Engineer: The target is a ribosomal protein L7Ae/L30e/S12e/Gadd45 domain-containing protein from the FCB group.

Target sequence: MSELDSEAASALASLVGIGCQSGDTVMGLSAVRRARELAFVFADAELAQGTLGELSRLRGSGTRVYRVTPLRLLTAAAGREDVLVVGIKPGSLADGIAKKM

Starting nanobody, numbered sequentially rather than by an antibody scheme: QVQLVESGGRLVQTGGSLRLSCAASGDILSIIFVGWFRQAPGKEREFVAAILWSDDSAYYADSVAGRFTISRDNAKNTVALQMNSLKPEDTAIYYCAANVKGEAPGLYGYWGQGTQVTVSS

Modelled complex:
Amino acid sequence: MSELDSEAASALASLVGIGCQSGDTVMGLSAVRRARELAFVFADAELAQGTLGELSRLRGSGTRVYRVTPLRLLTAAAGREDVLVVGIKPGSLADGIAKKM
Amino acid sequence: QVQLVESGGRLVQTGGSLRLSCAASGDILSIIFVGWFRQAPGKEREFVAAILWSDDSAYYADSVAGRFTISRDNAKNTVALQMNSLKPEDTAIYYCAANVKGEAPGLYGYWGQGTQVTVSS
């Protein structure tokens, strides 16, 4: 599982926030598990190794999975400092995130 | 300390086109992105489109993707929303809003007064 450093995470926070308004950002482990297709998953390093392993397996479906320490670097702008996983649906938002990585 | 003023809303026929404008003034260097939202009577305000100030990249709600285009004009202090193939369900008050450096709640600290778009069948 790749790691997204804090500077890169901070640079993406605005896009995560836009996605919350557009419906392209899914927040939380349950929402990520229910999602049909994701371009990105960002997971907090506090997650148990078993959960991180589960999320890492999504790479087999083409999902890009990153660990973030801490995840709130991505989610604070959306007011969701309580979540440990966020997903990004495929589309223009995901493309914008990929370009900034 | 950013002021936003929308203009261009009017009555148009189904299938028609309309261009909205959002003039920004004040501390425009603090702007991170500008978005358009809309609110139809009896409904919650919904996201339409946003543009990042740094590189002009644009993002759209699914309901308008392919029909609407958000852009900045040559002055870079004005954001436009070009709306094509308009439908009656696009009828709403359209607001522009800005997220600026240092503001996090809801991502948009500054809002315009709104401009009415009415699409008749």
């Amino acid at each position: 599982m790749s790691e997204l450093d804090s500077e890169a995470a901070s640079a993406l926070a605005s896009l995560v926030g836009i996605g919350c308004q557009s419906g392209d950002t899914v927040m939380g482990l349950s929402a990520v598990r229910r999602a049909r297709e994701l371009a990105f998953v960002f997971a907090d390093a506090e997650l148990a190794q078993g959960t991180l392993g589960e999320l890492s397996r999504l790479r087999g479906s083409g999902t890009r999975v990153y660990r973030v320490t801490p995840l709130r670097l991505l989610t604070a702008a959306a007011g969701r400092e309580d979540v440990l996983v966020v997903g990004i649906k495929p589309g223009s938002l995901a493309d914008g995130i990929a370009k900034k990585m | 300390q950013v002021q936003l003023v929308e203009s261009g809303g009017r009555l148009v026929q189904t299938g028609g086109s309309l261009r909205l404008s959002c003039a920004a003034s004040g501390d425009i260097l603090s702007i991170i992105f500008v978005g358009w939202f809309r609110q139809a009577p009896g409904k919650e305000r919904e996201f339409v489109a946003a543009i990042l100030w740094s590189d002009d990249s644009a993002y759209y709600a699914d309901s308008v993707a392919g029909r609407f285009t958000i852009s900045r004009d040559n002055a870079k202090n004005t954001v436009a929303l070009q709306m094509n193939s308009l439908k009656p369900e696009d009828t709403a008050i359209y607001y522009c809003a800005a997220n600026v450096k240092g503001e996090a709640p809801g991502l948009y600290g500054y809002w315009g007064q709104g401009t009415q778009v009415t699409v008749s069948s």

Analyst: Every structure and every effect on binding here is a computational prediction, not a measurement.

Engineer: What does Phe33Ile + Tyr59Trp in the binder do to affinity for the target?

Analyst: It sharply reduces predicted affinity. The binder's Phe33, in CDR1, rests on target Ser14 and Ile18, while Tyr59, in CDR2, covers target Leu15, Ile18, Ser92 and Leu93. The variant cannot be placed reliably. Tryptophan may be too bulky for that largely nonpolar patch, but either substitution could be responsible. The start remains the running best.

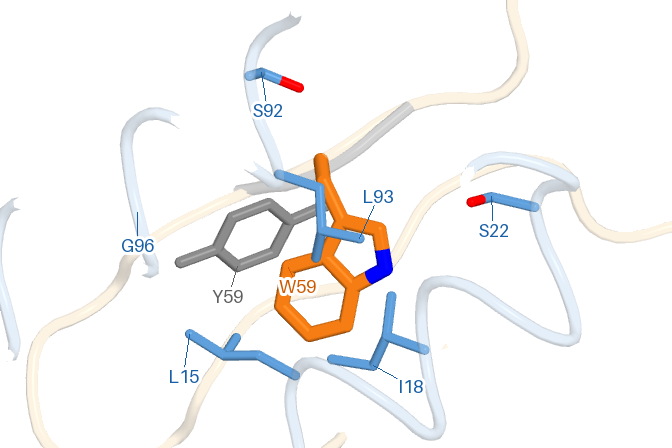
Tyr59Trp is overlaid on the earlier pose near target Leu15, Ile18, Ser92 and Leu93, with the old side chain gray, the new one orange and target residues blue. Each close-up shows one of several predicted models, with close polar atoms joined by dashes; only those that persist from model to model count as bonds in the text.

Engineer: Would Leu52Tyr + Tyr59Asn disrupt binding?

Analyst: Yes, predicted binding is severely disrupted. The binder's Leu52, in CDR2, only grazes target Leu15 and Lys100, and the variant has no dependable pose. Polar asparagine plausibly makes a poor partner for the leucines and isoleucine beneath position 59, though the larger ring at 52 could also interfere.

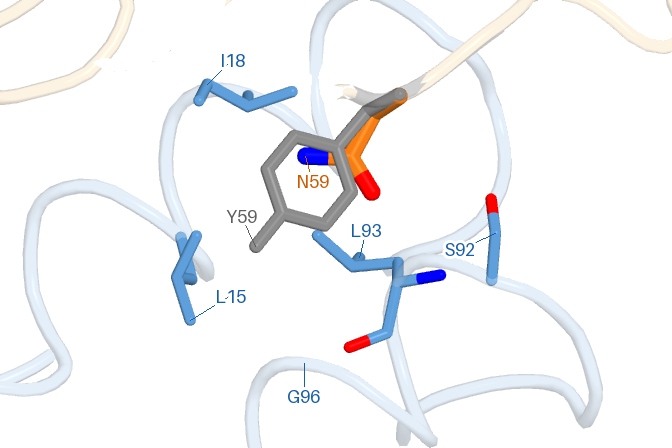
Tyr59Asn is overlaid on the earlier pose beside target Leu15, Ile18, Ser92 and Leu93.

Engineer: Does Ser57Val disrupt the binder's association with the target?

Analyst: Yes, modelled association is much weaker than for the start. Ser57, in CDR2, has no consistent target contact, and the valine design's placement is uncertain, so the contacts don't explain the drop.

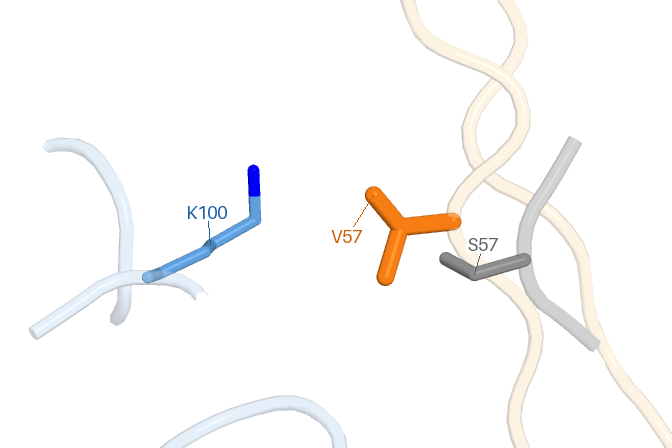
Ser57Val is shown with target Lys100.

Engineer: Evaluate the effect of Phe33Leu + Ala104Lys on affinity.

Analyst: Predicted affinity decreases. Leucine replaces the ring lying against target Ser14 and Ile18, while lysine puts a long, charged chain where CDR3 skims target Ala76 and Ala77. Either could be costly, but there is no trustworthy pose to show how.

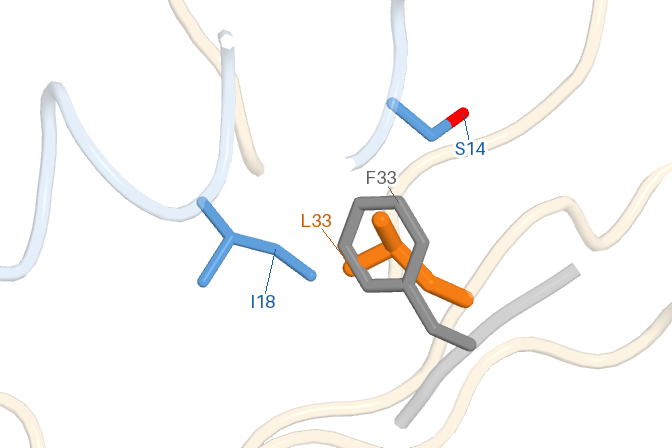
Phe33Leu is shown beside target Ser14 and Ile18.

Engineer: Does Phe33Asn + Tyr59Val improve binding, or is it a liability?

Analyst: It improves predicted binding, and this design becomes the running best. Asn33 retains contact with target Ile18, and Val59 sits against Ile18 and Leu93. Two backbone hydrogen bonds appear, from binder Tyr60 to target Ser92 and from binder Gly106 to target Gln21. In CDR3, Pro105 settles on target Ala77 as Leu107 leaves Gly17 and Ala77. The smaller side chains may let the binder seat more closely, though neither can be credited alone.

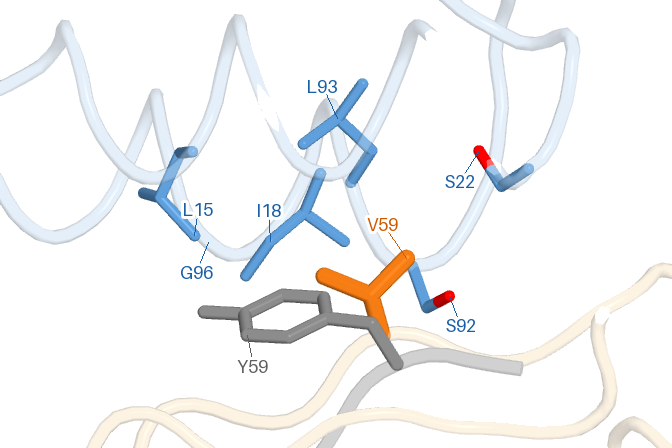
Tyr59Val is shown among target Leu15, Ile18, Ser92 and Leu93.

Engineer: What does Ala58Ser do to affinity?

Analyst: It leaves predicted affinity about the same. Either side chain at this CDR2 position only brushes target Ser92, so the added hydroxyl seems to have little to engage. Ala58 stays.

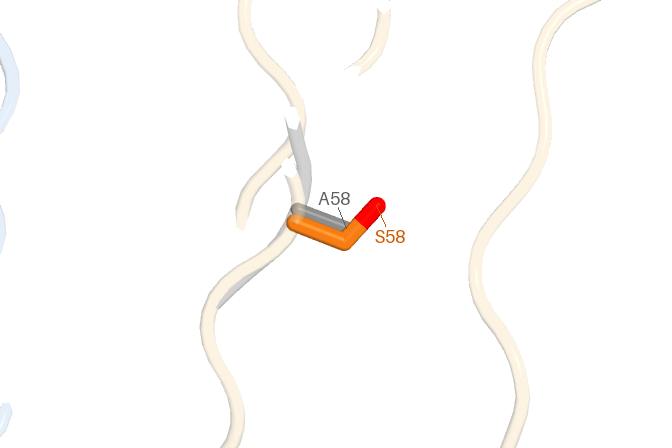
Ala58Ser is shown with no target residue close enough to draw.

Engineer: Would Asn33Ile + Ala104Leu disrupt binding?

Analyst: Yes, computed binding falls far below the running best. Ile33 reaches target Ser14 as well as Ile18, and Leu104 presses on target Ala77, which alanine only skimmed. Both touch more of the target, so the contacts don't explain the loss. Added nonpolar contact does not guarantee a better fit.

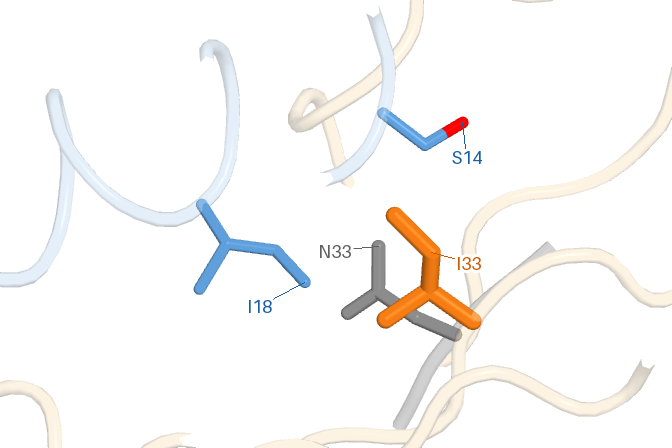
Asn33Ile is shown beside target Ser14 and Ile18.

Engineer: Does Asn99Asp disrupt association with the target?

Analyst: No, predicted association is essentially unaffected. Neither residue at this CDR3 position holds a target contact, which may be why the new negative charge is tolerated. The running best keeps Asn99.

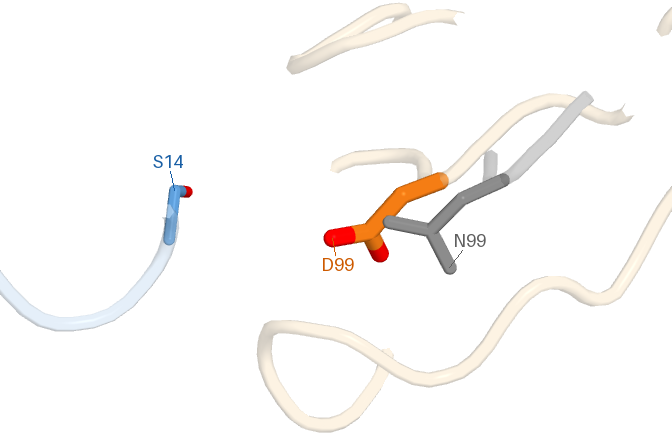
Asn99Asp is shown with target Ser14.

Engineer: Evaluate the effect of Trp53Leu + Gly109Thr on affinity.

Analyst: Predicted affinity increases, and both substitutions join the running best. Neither position 53 in CDR2 nor 109 in CDR3 engages the target consistently, before or after, but binder Leu52 now lies against target Ser14. The benefit may come indirectly through loop shape, and the two contributions can't be separated.

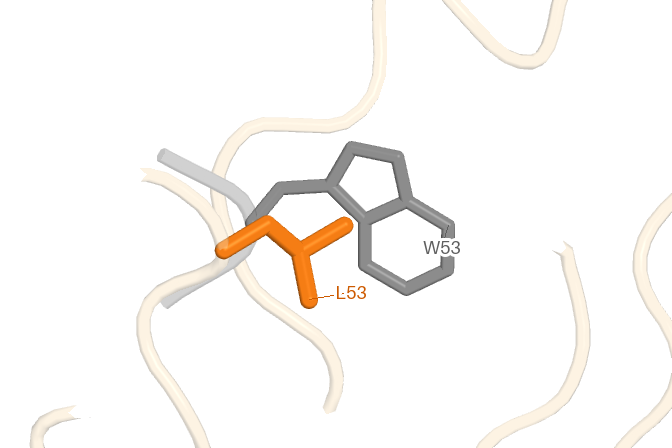
Trp53Leu is shown with no target residue near enough to draw.

Engineer: Does Ala50Ile + Tyr108Thr improve binding, or is it a liability?

Analyst: It's a major predicted liability. Ala50 in CDR2 sits against target Ile18, and Tyr108 in CDR3 against target Gln21. The variant has no reliable pose. Isoleucine might crowd a space suited to a methyl group, and threonine might be too short to replace the ring.

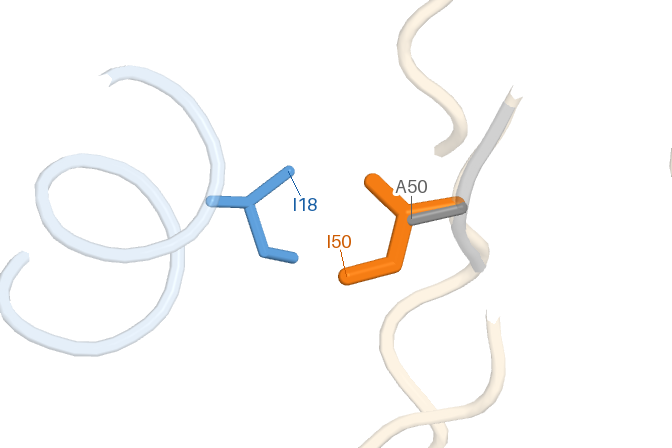
Ala50Ile is overlaid on the earlier pose beside target Ile18.

Engineer: What does Asn33Ser + Asp55Phe do to affinity?

Analyst: It greatly reduces expected affinity. Serine shortens the side chain touching target Ile18, and phenylalanine cannot make the salt bridge that Asp55, in CDR2, forms with target Lys100. Losing that charge pair is a plausible cause, but the substitutions come together and the new placement is uncertain.

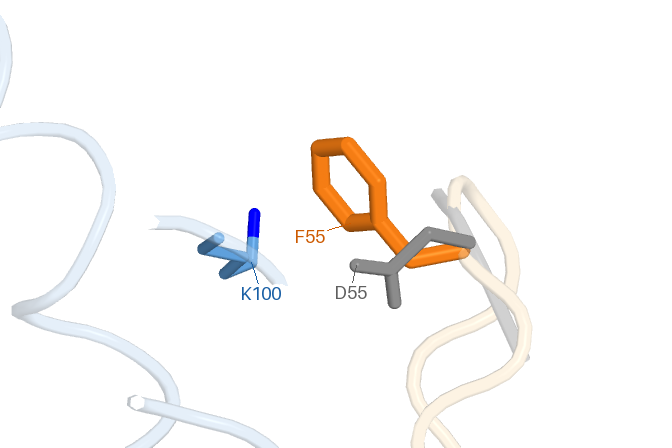
Asp55Phe is shown beside target Lys100.

Engineer: Would Val59Tyr + Ala104Pro disrupt binding?

Analyst: Yes, predicted binding is weaker. The restored tyrosine adds target Leu15 and Ser92 to valine's Ile18 and Leu93, while proline keeps alanine's contact with target Ala77. However, binder Tyr60 loses its backbone hydrogen bond to Ser92, and binder Leu52 comes off target Ser14 and Leu15. The ring may gain its contacts at its neighbours' expense, though proline could contribute too.

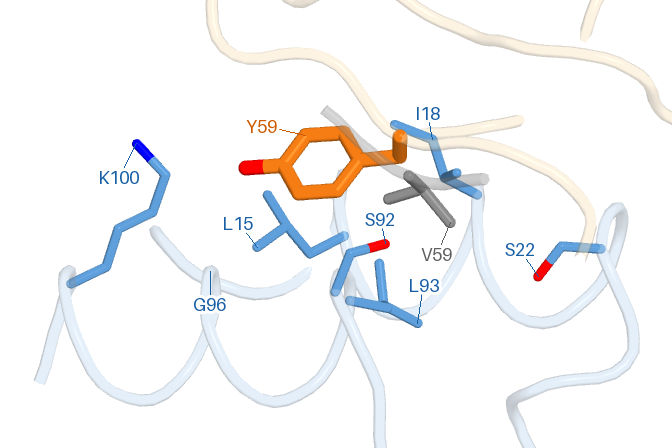
Val59Tyr is shown among target Leu15, Ile18, Ser92 and Leu93.

Engineer: Does Asn33Tyr + Ala104Ile disrupt association?

Analyst: Yes, modelled association weakens. Tyr33 touches target Ser14 in addition to Ile18, but binder Leu52 loses Ser14, and Ile104 fails to hold alanine's contact with target Ala77. The extra bulk at either position may shift how the loops sit.

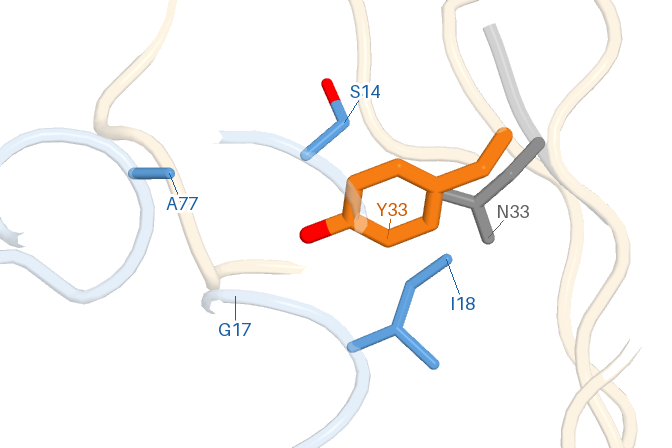
Asn33Tyr is shown with target Ser14, Gly17, Ile18 and Ala77.

Engineer: Evaluate the effect of Asp55Asn + Ser57Ala on affinity.

Analyst: Computed affinity decreases. Asparagine has roughly aspartate's shape without its charge, and the salt bridge to target Lys100 fades to a faint contact. Position 57 just grazes target Leu15 as either serine or alanine. That makes the lost charge the likelier cause, without proving it.

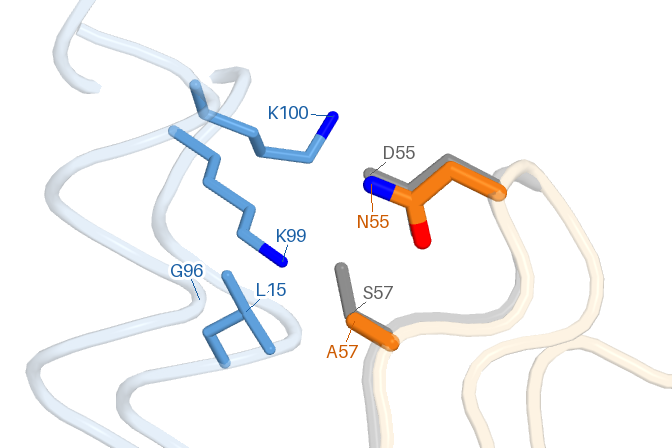
Asp55Asn + Ser57Ala is shown with target Leu15, Gly96, Lys99 and Lys100.

Engineer: Does Ala104Pro + Tyr108Leu improve binding, or is it a liability?

Analyst: It's a serious liability in the prediction. Pro104 still meets target Ala77 and Leu108 still meets target Gln21, but the pose shifts. Binder Gly106 loses its backbone hydrogen bond to Gln21, and binder Pro105 leaves target Ala13. The like charges of binder Asp62 and target Asp24 separate, which evidently doesn't compensate. The original residues may help hold CDR3 in place.

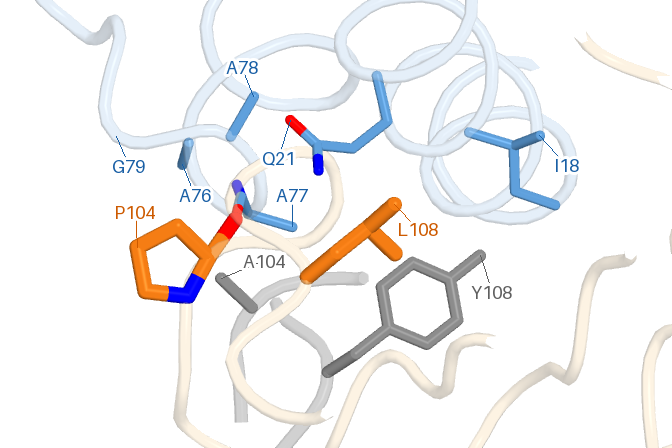
Ala104Pro + Tyr108Leu is shown with target Ile18, Gln21, Ala76 and Ala77.

Engineer: What does Pro105His do to affinity?

Analyst: It leaves predicted affinity about where it is. Proline lies against target Ala13, Ser14 and Ala77. Histidine gives up Ala13, keeps the other two, and adds a hydrogen bond to Ser14 and a backbone-to-backbone one with Ala77. The gains may be offset by lost packing or the cost of taking polar groups out of water. Pro105 stays.

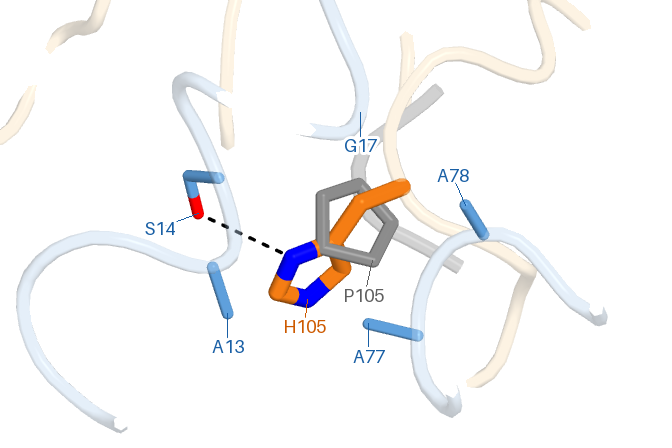
Pro105His is shown among target Ala13, Ser14, Gly17 and Ala77.

Engineer: Would Ser57Val disrupt binding in the current running best?

Analyst: No, it enhances predicted binding and is carried forward. Where serine only brushes target Leu15, valine nestles against Leu15 and Gly96, although binder Leu52 loses target Ser14. The same substitution fares very badly in the starting design. The intervening changes may have positioned CDR2 so that a branched, nonpolar side chain can reach this patch.

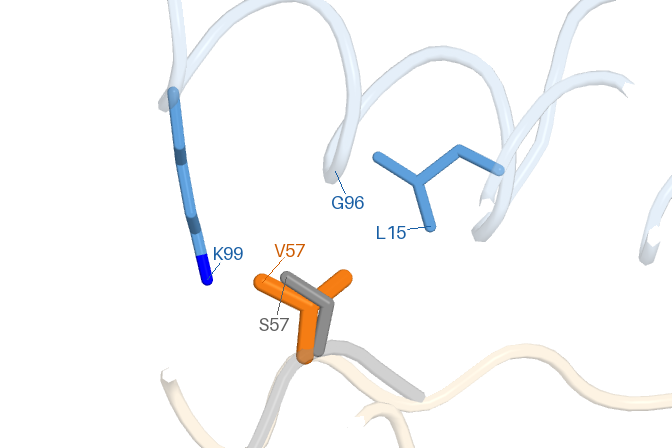
Ser57Val is shown with target Leu15, Gly96 and Lys99.

Engineer: Which design is best overall?

Analyst: The one carrying Phe33Asn + Trp53Leu + Ser57Val + Tyr59Val + Gly109Thr. Its predicted binding is far better than the start's, and its interface is modelled with confidence.

Final sequence: QVQLVESGGRLVQTGGSLRLSCAASGDILSIINVGWFRQAPGKEREFVAAILLSDDVAVYADSVAGRFTISRDNAKNTVALQMNSLKPEDTAIYYCAANVKGEAPGLYTYWGQGTQVTVSS

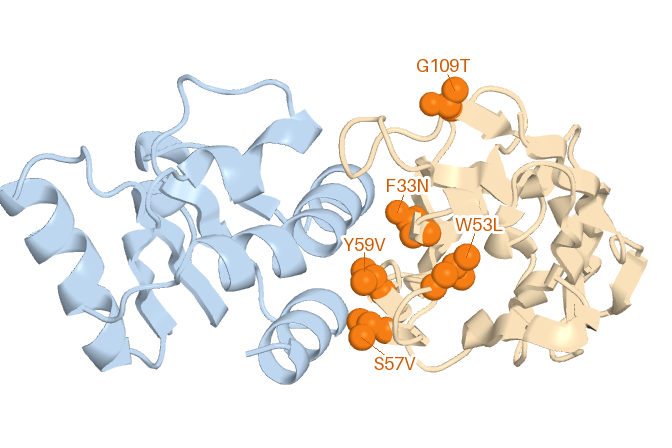
The whole final complex is shown with the target pale blue, the binder pale orange and the side chains that differ from the start as orange spheres.

Engineer: What does this target want from a binder?

Analyst: The predictions favor compact nonpolar side chains against its helices. Target Ile18 is central, touched by binder Asn33, Phe47, Ala50 and Val59. Val59 also meets target Leu93, while binder Leu52 and Val57 cover target Leu15. Valine at 57 helps only once the other substitutions are present.

They also favor a negative charge at binder position 55, facing target Lys100, and the binder's aromatic Phe37, Phe47 and Tyr108 around target Gln21. In CDR3, Ala104 and Pro105 suit target Ala77, with histidine tolerated at 105. The better designs keep the backbone hydrogen bonds from binder Tyr60 to target Ser92 and from binder Gly106 to target Gln21.

They disfavor designs with bulkier residues at binder positions 33, 50 or 104, a ring or asparagine at 59, no charge at 55, or no ring at 108. Those lessons come from paired substitutions, so each is tentative. Across them, the predictions favor a side chain that preserves its neighbours' contacts over one that simply touches more of the target.